Designing a minibinder against DesR

The target is the transcriptional regulatory protein DesR from Betaproteobacteria.

Target sequence: MPLRVFLVEDNPAIRERLIESLTATGSIDVVGHAETERQAVEALSDGSWDAVLLDLQLKQGTGLGVLRAIAPSRPLGAKILVLTTYAIPQYRDRSLALGADAFFDKSQEYERAVDMLSELARSRSAPA

Starting binder sequence: MSLKSKLENALDETMIMIRKIKNPEIKAEVFELAKREVDLLSEFEAAGNDYARKLELAEELIEVAEEAKEVAKRD

Modelled complex:
Amino acid sequence: MPLRVFLVEDNPAIRERLIESLTATGSIDVVGHAETERQAVEALSDGSWDAVLLDLQLKQGTGLGVLRAIAPSRPLGAKILVLTTYAIPQYRDRSLALGADAFFDKSQEYERAVDMLSELARSRSAPA
Amino acid sequence: MSLKSKLENALDETMIMIRKIKNPEIKAEVFELAKREVDLLSEFEAAGNDYARKLELAEELIEVAEEAKEVAKRD
């Protein structure tokens, strides 16, 4: 049963690359995406996700706004990973305090974020 | 809207502006102001029930956010 990953990313080229990277092994299903804070909060509220990959800078609103809205009521065991261009200590500390499970620099740590989700998918796979 | 929510909105607005800034020196200056806003919000939360201190921190954060808007206009 694939890990259900939701993408909050407003750049279509980056989003397409993420989908290719995440789905390459067959263990992850990208179940949707959002480009704005409002879209993300609305889509994530029904709990049909195992992980979200969240950019802090969005077309409208911010990923911090998404975090504040979704982290308190996330599905049990769901993971929130931040992947952002503006990876400074202040935003990392704020994101973690708001409930993010990890924080990655998009320019330096893109593959680490993909690897963490792939590993989570393997650890959650149903036994054969 | 709570006072904390108003401060969170101010920080978010600064973050949104940084994305739109084209001049790298101006972007860096606004980014330093955003760092200060985050630090002030953290102090605000840590002040507990010292409501006079919280008000002072909130006013300072709003002033920093207004300065960020003025710096961004130079872009």
């Amino acid at each position: 049963m694939p890990l259900r990953v939701f993408l909050v990313e407003d750049n279509p080229a980056i989003r397409e690359r993420l989908i290719e990277s995440l789905t390459a092994t067959g263990s992850i299903d990208v179940v949707g995406h959002a480009e704005t804070e409002r879209q993300a909060v609305e889509a994530l509220s029904d709990g049909s996700w195992d992980a979200v990959l969240l950019d802090l800078q969005l077309k409208q609103g911010t990923g911090l706004g998404v975090l504040r809205a979704i982290a308190p009521s996330r599905p049990l065991g769901a993971k929130i990973l931040v992947l952002t261009t503006y990876a400074i200590p202040q935003y990392r500390d704020r994101s973690l305090a708001l409930g993010a499970d990890a924080f990655f620099d998009k320019s330096q740590e893109y593959e680490r974020a993909v690897d963490m989700l792939s590993e989570l998918a393997r650890s959650r796979s149903a036994p054969a | 809207m709570s006072l904390k929510s108003k401060l969170e909105n101010a920080l978010d607005e600064t973050m949104i502006m940084i994305r739109k800034i084209k001049n790298p020196e101006i972007k860096a200056e606004v980014f330093e102001l955003a760092k200060r806003e985050v630090d002030l919000l953290s102090e605000f939360e840590a002040a507990g029930n010292d409501y006079a201190r919280k008000l002072e921190l909130a006013e300072e954060l709003i002033e920093v956010a207004e300065e960020a808007k003025e710096v961004a206009k130079r872009d």

All structures and binding effects described here are computed estimates that only experiments could confirm.

1. On the binder's first helix, Asp12 touches target Thr62 and forms a salt bridge with Arg68. Binder Met15 nestles among target Leu56, Thr62, Leu64 and Tyr91, with a backbone hydrogen bond to Gln57. Does a variant carrying Asp12Gln and Met15Val gain or lose affinity? It is predicted to lose a great deal, so the starting design remains the incumbent, the best so far. No reliable binding arrangement emerges. Removing a charge and shortening a hydrophobic side chain could both hurt, but this variant cannot separate them.

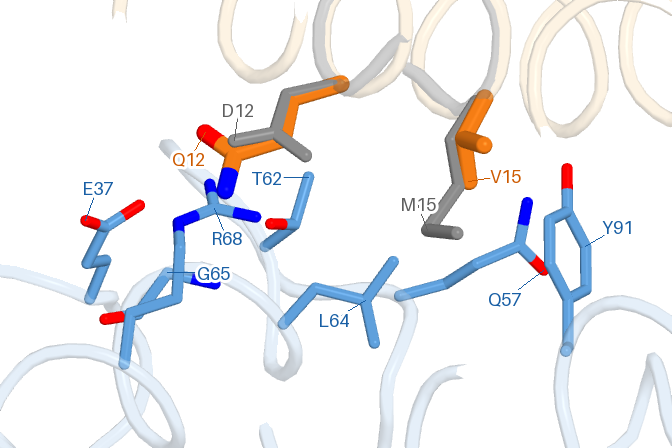
Asp12Gln and Met15Val overlaid on the earlier pose near target Thr62, Leu64, Arg68 and Tyr91, with old side chains gray, new ones orange and target residues blue. Throughout, dashed lines are the polar contacts of just the one model drawn; the description keeps to bonds found in a majority of the models.

2. Binder Glu8 forms a salt bridge with target Arg68, while binder Lys27, on the second helix, hydrogen-bonds to target Tyr86. If we introduce Glu8Gln and Lys27Met, should we expect improvement? No, expect a steep decline, and the incumbent stays. The variant cannot be placed on the target with confidence. Each mutation removes a charged group used in a polar contact, so either may be responsible.

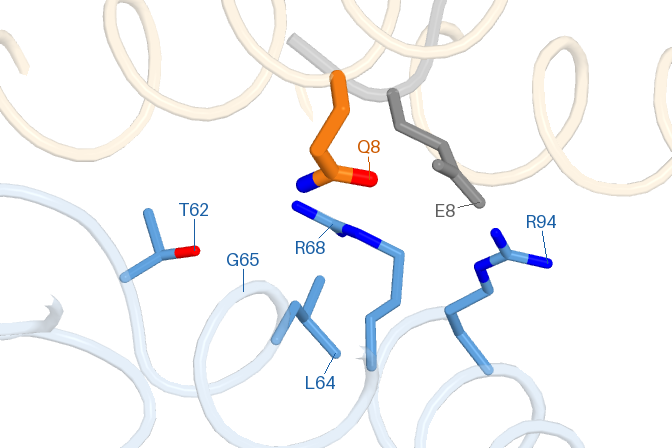
Glu8Gln near target Thr62, Leu64, Arg68 and Arg94.

3. Leu41, on the binder's second helix, rests against target Arg94. Does Leu41Met give the target a stronger partner? Yes, a much stronger one by prediction, and it becomes the incumbent. Met41 still lies against that arginine, which gains a salt bridge with binder Glu8. The flexible, unbranched methionine may let the arginine settle within reach of the acid, though that need not make methionine essential.

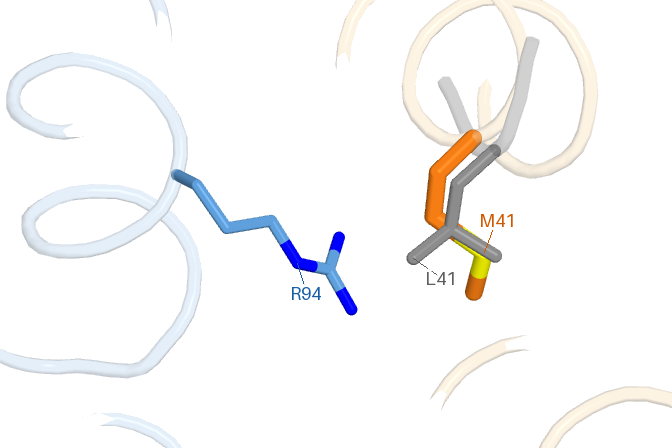
Leu41Met beside target Arg94.

4. Phe31, on the binder's second helix, contacts target Tyr86 and Ile88. Would Phe31Leu tighten or loosen the grip? It is predicted to tighten it, and the mutation is carried forward. Leu31 keeps only the contact with target Ile88, while binder Lys27 now leans on target Tyr86. A smaller hydrophobic side chain may leave its neighbors more room to fit this loop.

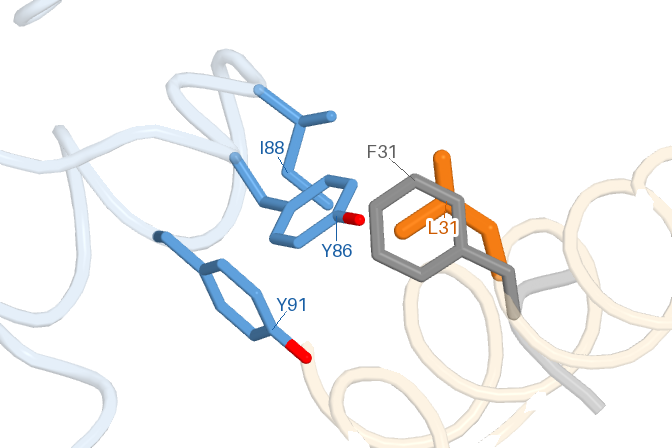
Phe31Leu with target Tyr86, Ile88 and Tyr91.

5. Leu55, on the binder's third helix, makes no lasting contact with the target. Does the Leu55Asn variant gain or lose affinity? Neither, according to the prediction, so the incumbent keeps its leucine. Asn55 does not engage the target either, which is probably why the switch from hydrophobic to polar matters so little.

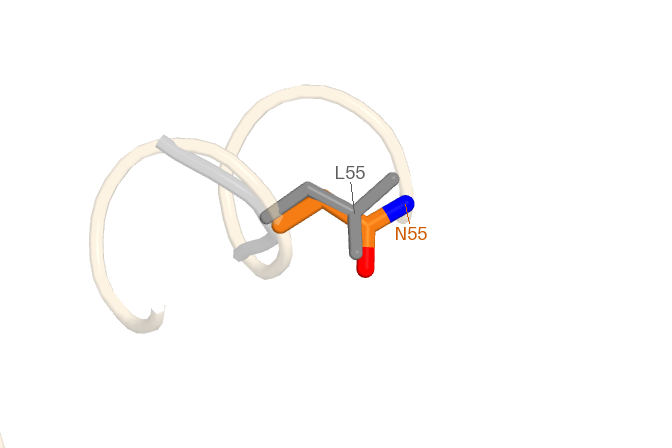
Leu55Asn, with no target residue near enough to draw.

6. Binder Glu8 now forms salt bridges with both Arg68 and Arg94 of the target. If we introduce Glu8Gln alone, should the binder improve? No, expect a decline, and Glu8 is retained. Gln8 still touches target Arg68, but both salt bridges vanish. Because glutamine is nearly the same size as glutamate, the missing charge is the likely cause.

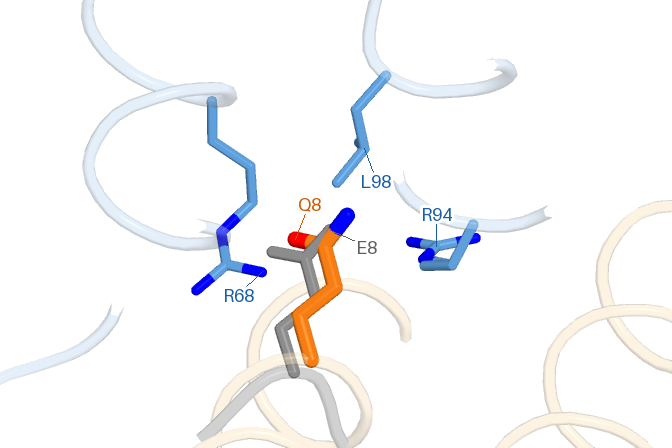
Glu8Gln with target Arg68, Arg94 and Leu98.

7. Binder Lys27 touches and hydrogen-bonds to target Tyr86, and binder Glu45, farther along the second helix, pairs with target Arg94. Do Lys27Arg and Glu45Arg make a stronger partner? No, the modelled partner is far weaker, and the incumbent stands. Arg27 preserves the lysine's contacts, but Arg45 puts a positive charge beside target Arg94. Binder Leu31 also shifts from target Ile88 to Tyr86. Turning attraction into repulsion seems the likeliest cause, although neither mutation is tested alone.

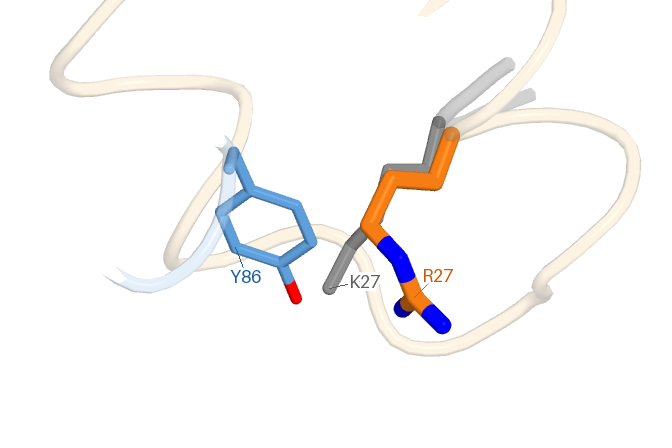
Lys27Arg beside target Tyr86.

8. Binder Ile16 lies against Gly61 and Thr62 in a target loop, and binder Val38 against Gln90 and Tyr91 in a target helix. Would Ile16Arg with Val38Arg tighten or loosen the grip? The computed grip loosens sharply, and neither mutation is kept. There is no dependable model of the new contacts. Long, charged side chains may fit poorly where compact hydrophobic ones sat, especially on a target face that already carries arginines.

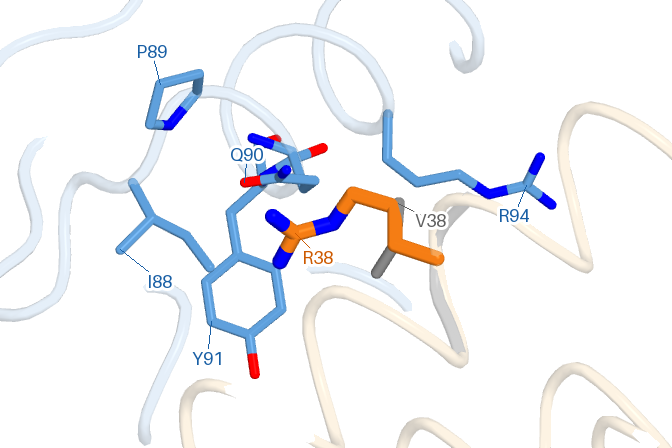
Val38Arg overlaid on the earlier pose near target Ile88, Gln90, Tyr91 and Arg94.

9. Glu8, on the binder's first helix, still pairs with target Arg68 and Arg94. Does the Glu8Ile variant gain or lose affinity? The predicted loss is large, so the incumbent holds. Ile8 touches target Arg68 without either salt bridge, and binder Val38 picks up a contact with target Arg94. As with glutamine, touching the arginine appears to be a poor substitute for balancing its charge.

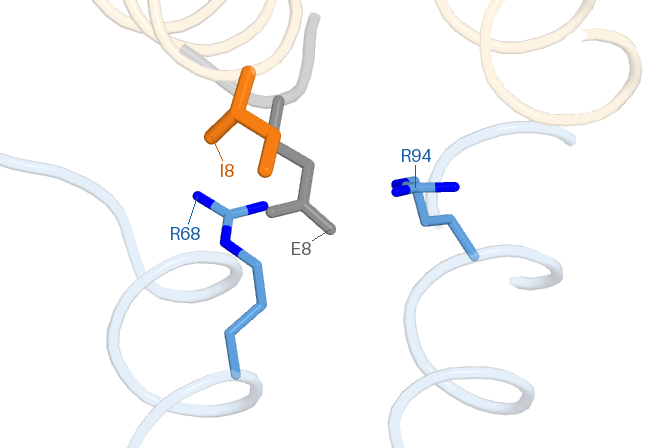
Glu8Ile with target Arg68 and Arg94.

10. Binder Met15 sits among target Leu56, Gln57, Thr62, Leu64 and Tyr91, while binder Glu45 forms a salt bridge with target Arg94. Should we expect improvement from Met15Glu and Glu45Ser? No, expect a severe decline, and both are discarded. The bound arrangement becomes uncertain. Burying an acid in a largely hydrophobic patch is usually costly, and serine cannot form a salt bridge, so both mutations may contribute.

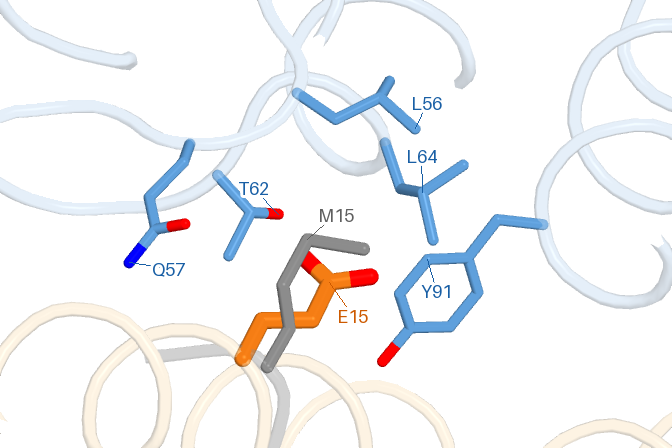
Met15Glu among target Leu56, Gln57, Thr62, Leu64 and Tyr91.

11. Binder Asp12 hydrogen-bonds to target Thr62 and pairs with Arg68, close to the target's like-charged Glu37. Binder Asp39, on the second helix, only grazes target Gln90. Do Asp12Gln and Asp39Gln give the target a stronger partner? No, a far weaker one is predicted, and the incumbent is unchanged. No trustworthy complex emerges. Position 12 has more contacts to lose, making it the likelier cause, but the pair cannot establish that.

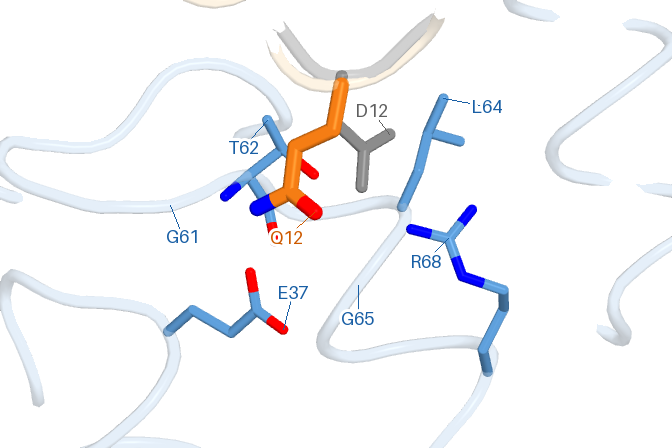
Asp12Gln overlaid on the earlier pose near target Glu37, Thr62 and Arg68.

12. Binder Glu8 and Asp12, a helical turn apart, both pair with target Arg68, and they also reach target Arg94 and Thr62, respectively. Would Glu8Gly with Asp12Thr tighten or loosen the grip? It is expected to loosen greatly, so both acids stay. The variant's position on the target is unresolved. Stripping target Arg68 of both partners is a plausible reason, and glycine may also destabilize the helix.

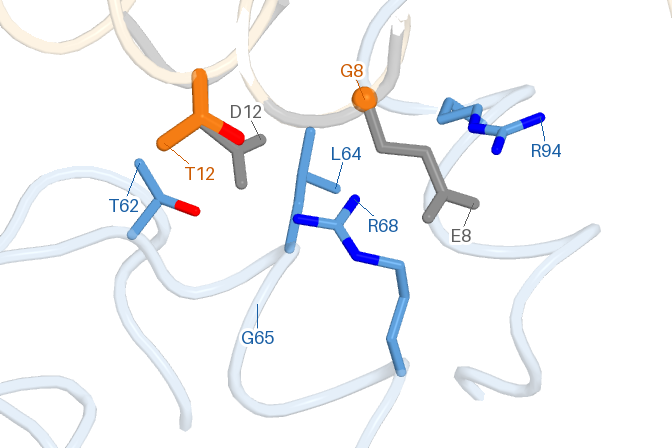
Glu8Gly and Asp12Thr overlaid on the earlier pose near target Thr62, Arg68 and Arg94.

13. Binder Asp12 engages target Thr62 and Arg68 while sitting near target Glu37. Does Asp12Gln by itself gain or lose affinity? Predicted affinity falls steeply, and the incumbent remains. Gln12 makes only a hydrogen bond to target Arg68. Elsewhere, binder Glu8 loses its salt bridge to that arginine, binder Met15 its backbone bond to target Gln57, and binder Lys27 its packing against target Tyr86. The aspartate seems to position much of the interface, outweighing any repulsion from the nearby acid.

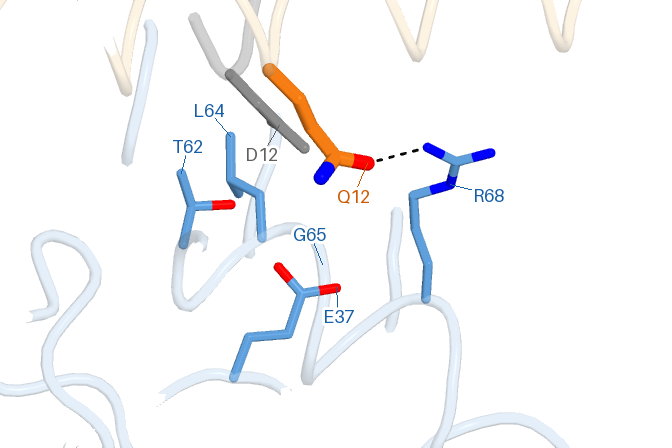
Asp12Gln with target Glu37, Thr62 and Arg68.

14. Arg19, on the binder's first helix, forms a salt bridge with target Asp10, touches Gln57 and hydrogen-bonds to the backbone of Leu58. If we introduce Arg19Ile, should the binder improve? No, a decline is expected, and the arginine is kept. Ile19 retains only the contact with target Gln57. Binder Met15 loses its hold on that glutamine, and binder Ile16 parts from target Gly61. Isoleucine probably lacks the reach and polar tip these loops call for.

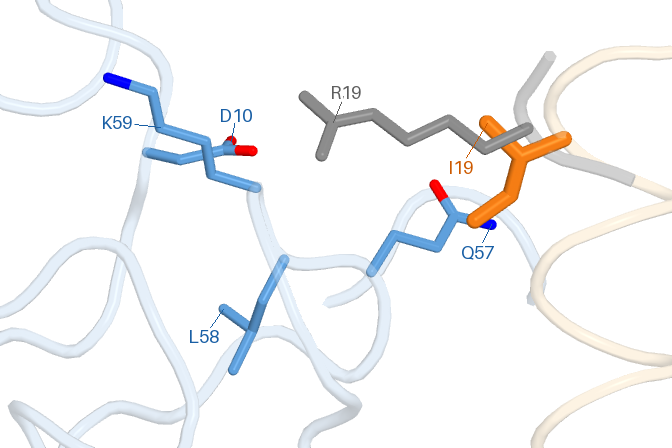
Arg19Ile with target Asp10, Gln57, Leu58 and Lys59.

15. Lys35, on the binder's second helix, lies across target Ile88 and Gln90. Does Lys35Ala make a stronger partner? Yes, a stronger one is predicted, and it takes over as the incumbent. Ala35 touches only target Gln90, while binder Leu31 moves from target Ile88 to Tyr86. Alanine favors helices and may relieve crowding here, so a lost contact need not be a setback.

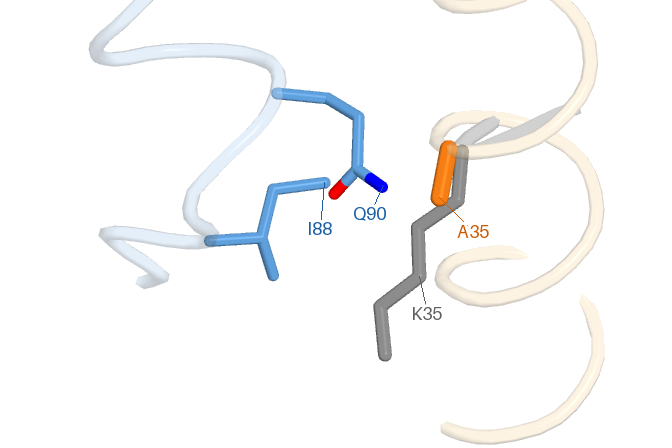
Lys35Ala beside target Ile88 and Gln90.

16. Lys4, on the binder's first helix, has no persistent target contact, and binder Met41 rests on target Arg94. Would Lys4Leu with Met41Leu tighten or loosen the grip? The modelled grip tightens, and both are carried forward, restoring the original residue at position 41. Leu4 does not engage the target, Leu41 still meets the arginine, and binder Asp12 is no longer close to target Glu37. These contacts do not clearly explain the gain, given the earlier benefit of methionine, and neither mutation can take the credit alone.

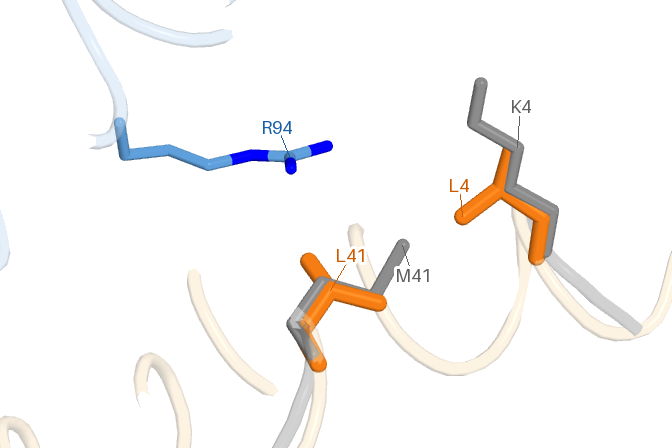
Lys4Leu and Met41Leu, shown with target Arg94.

17. Ile18, on the binder's first helix, touches target Tyr86. Does the Ile18Phe variant gain or lose affinity? It gains predicted affinity and becomes the incumbent. Phe18 reaches both Tyr86 and Gln57 of the target. Binder Asp12 gains a hydrogen bond to target Thr62, and binder Arg19 and Leu31 add contacts with target Leu58 and Ile88, respectively. In exchange, binder Met15 lets go of target Gln57, and binder Lys27 loses its hydrogen bond to target Tyr86. The larger ring may better fill the space between the target's loops.

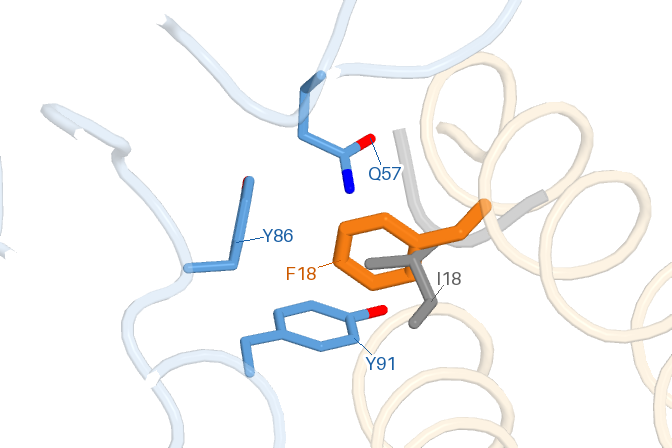
Ile18Phe with target Gln57, Tyr86 and Tyr91.

18. Binder Ala35 sits against target Gln90. If we introduce Ala35Glu, should we expect improvement? No, expect a decline, and alanine stays. Glu35 touches target Ile88 and Gln90, just as lysine did. Since long side chains of either charge fare worse than alanine, small size probably matters more than charge here.

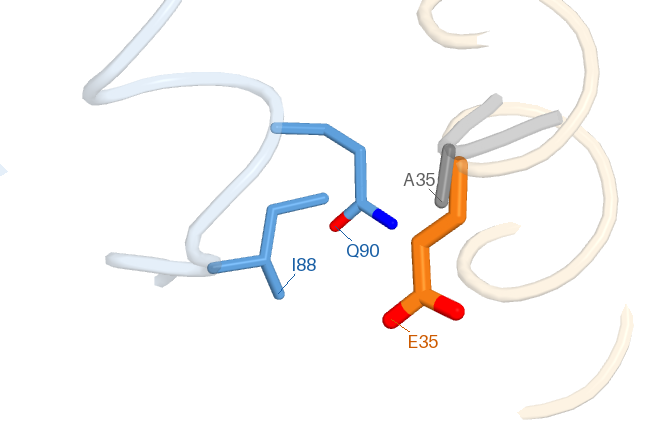
Ala35Glu beside target Ile88 and Gln90.

The best design overall is variant 17, which differs from the start by Lys4Leu, Ile18Phe, Phe31Leu and Lys35Ala. It is predicted to bind far better than the starting design, and its interface is modelled with confidence.

Final binder sequence: MSLLSKLENALDETMIMFRKIKNPEIKAEVLELAAREVDLLSEFEAAGNDYARKLELAEELIEVAEEAKEVAKRD

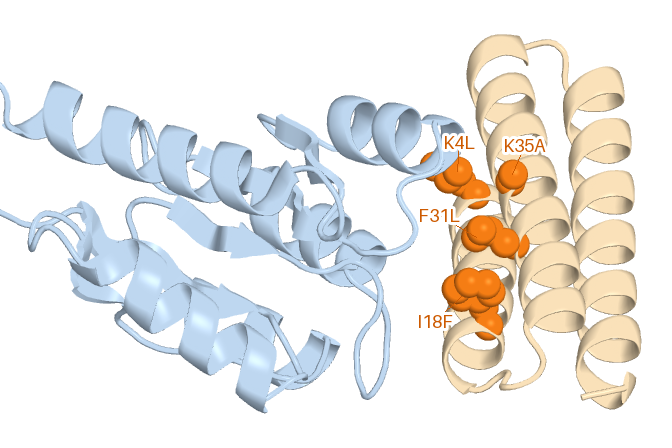
The final complex, with the target pale blue, the binder pale orange and side chains that differ from the start as orange spheres.

The predictions favor a binder whose first two helices offer acids to the target's arginines. Binder Asp12 pairs with target Arg68, and binder Glu8 with both Arg68 and Arg94, and single mutations support each. Binder Glu45 also meets target Arg94, though its evidence comes from paired mutations. The charges reverse at binder position 19, where arginine reaches target Asp10 and the backbone of Leu58.

Between these polar anchors, the predictions favor hydrophobic side chains of suitable size: phenylalanine at binder position 18 against target Gln57 and Tyr86, leucine at 31 against target Tyr86, Ile88 and Tyr91, and a small alanine at 35 beside target Gln90. Binder Met15, Ile16 and Val38 appear worth keeping, although none is changed alone, and position 41 accommodates leucine or methionine. The changes to avoid are neutralizing the binder's acids at 8 and 12, replacing its Arg19 with a short hydrophobic residue and putting a long, charged side chain at 35. Less certainly, the predictions also disfavor a positive charge facing target Arg94 and charged residues at binder positions 15, 16 and 38.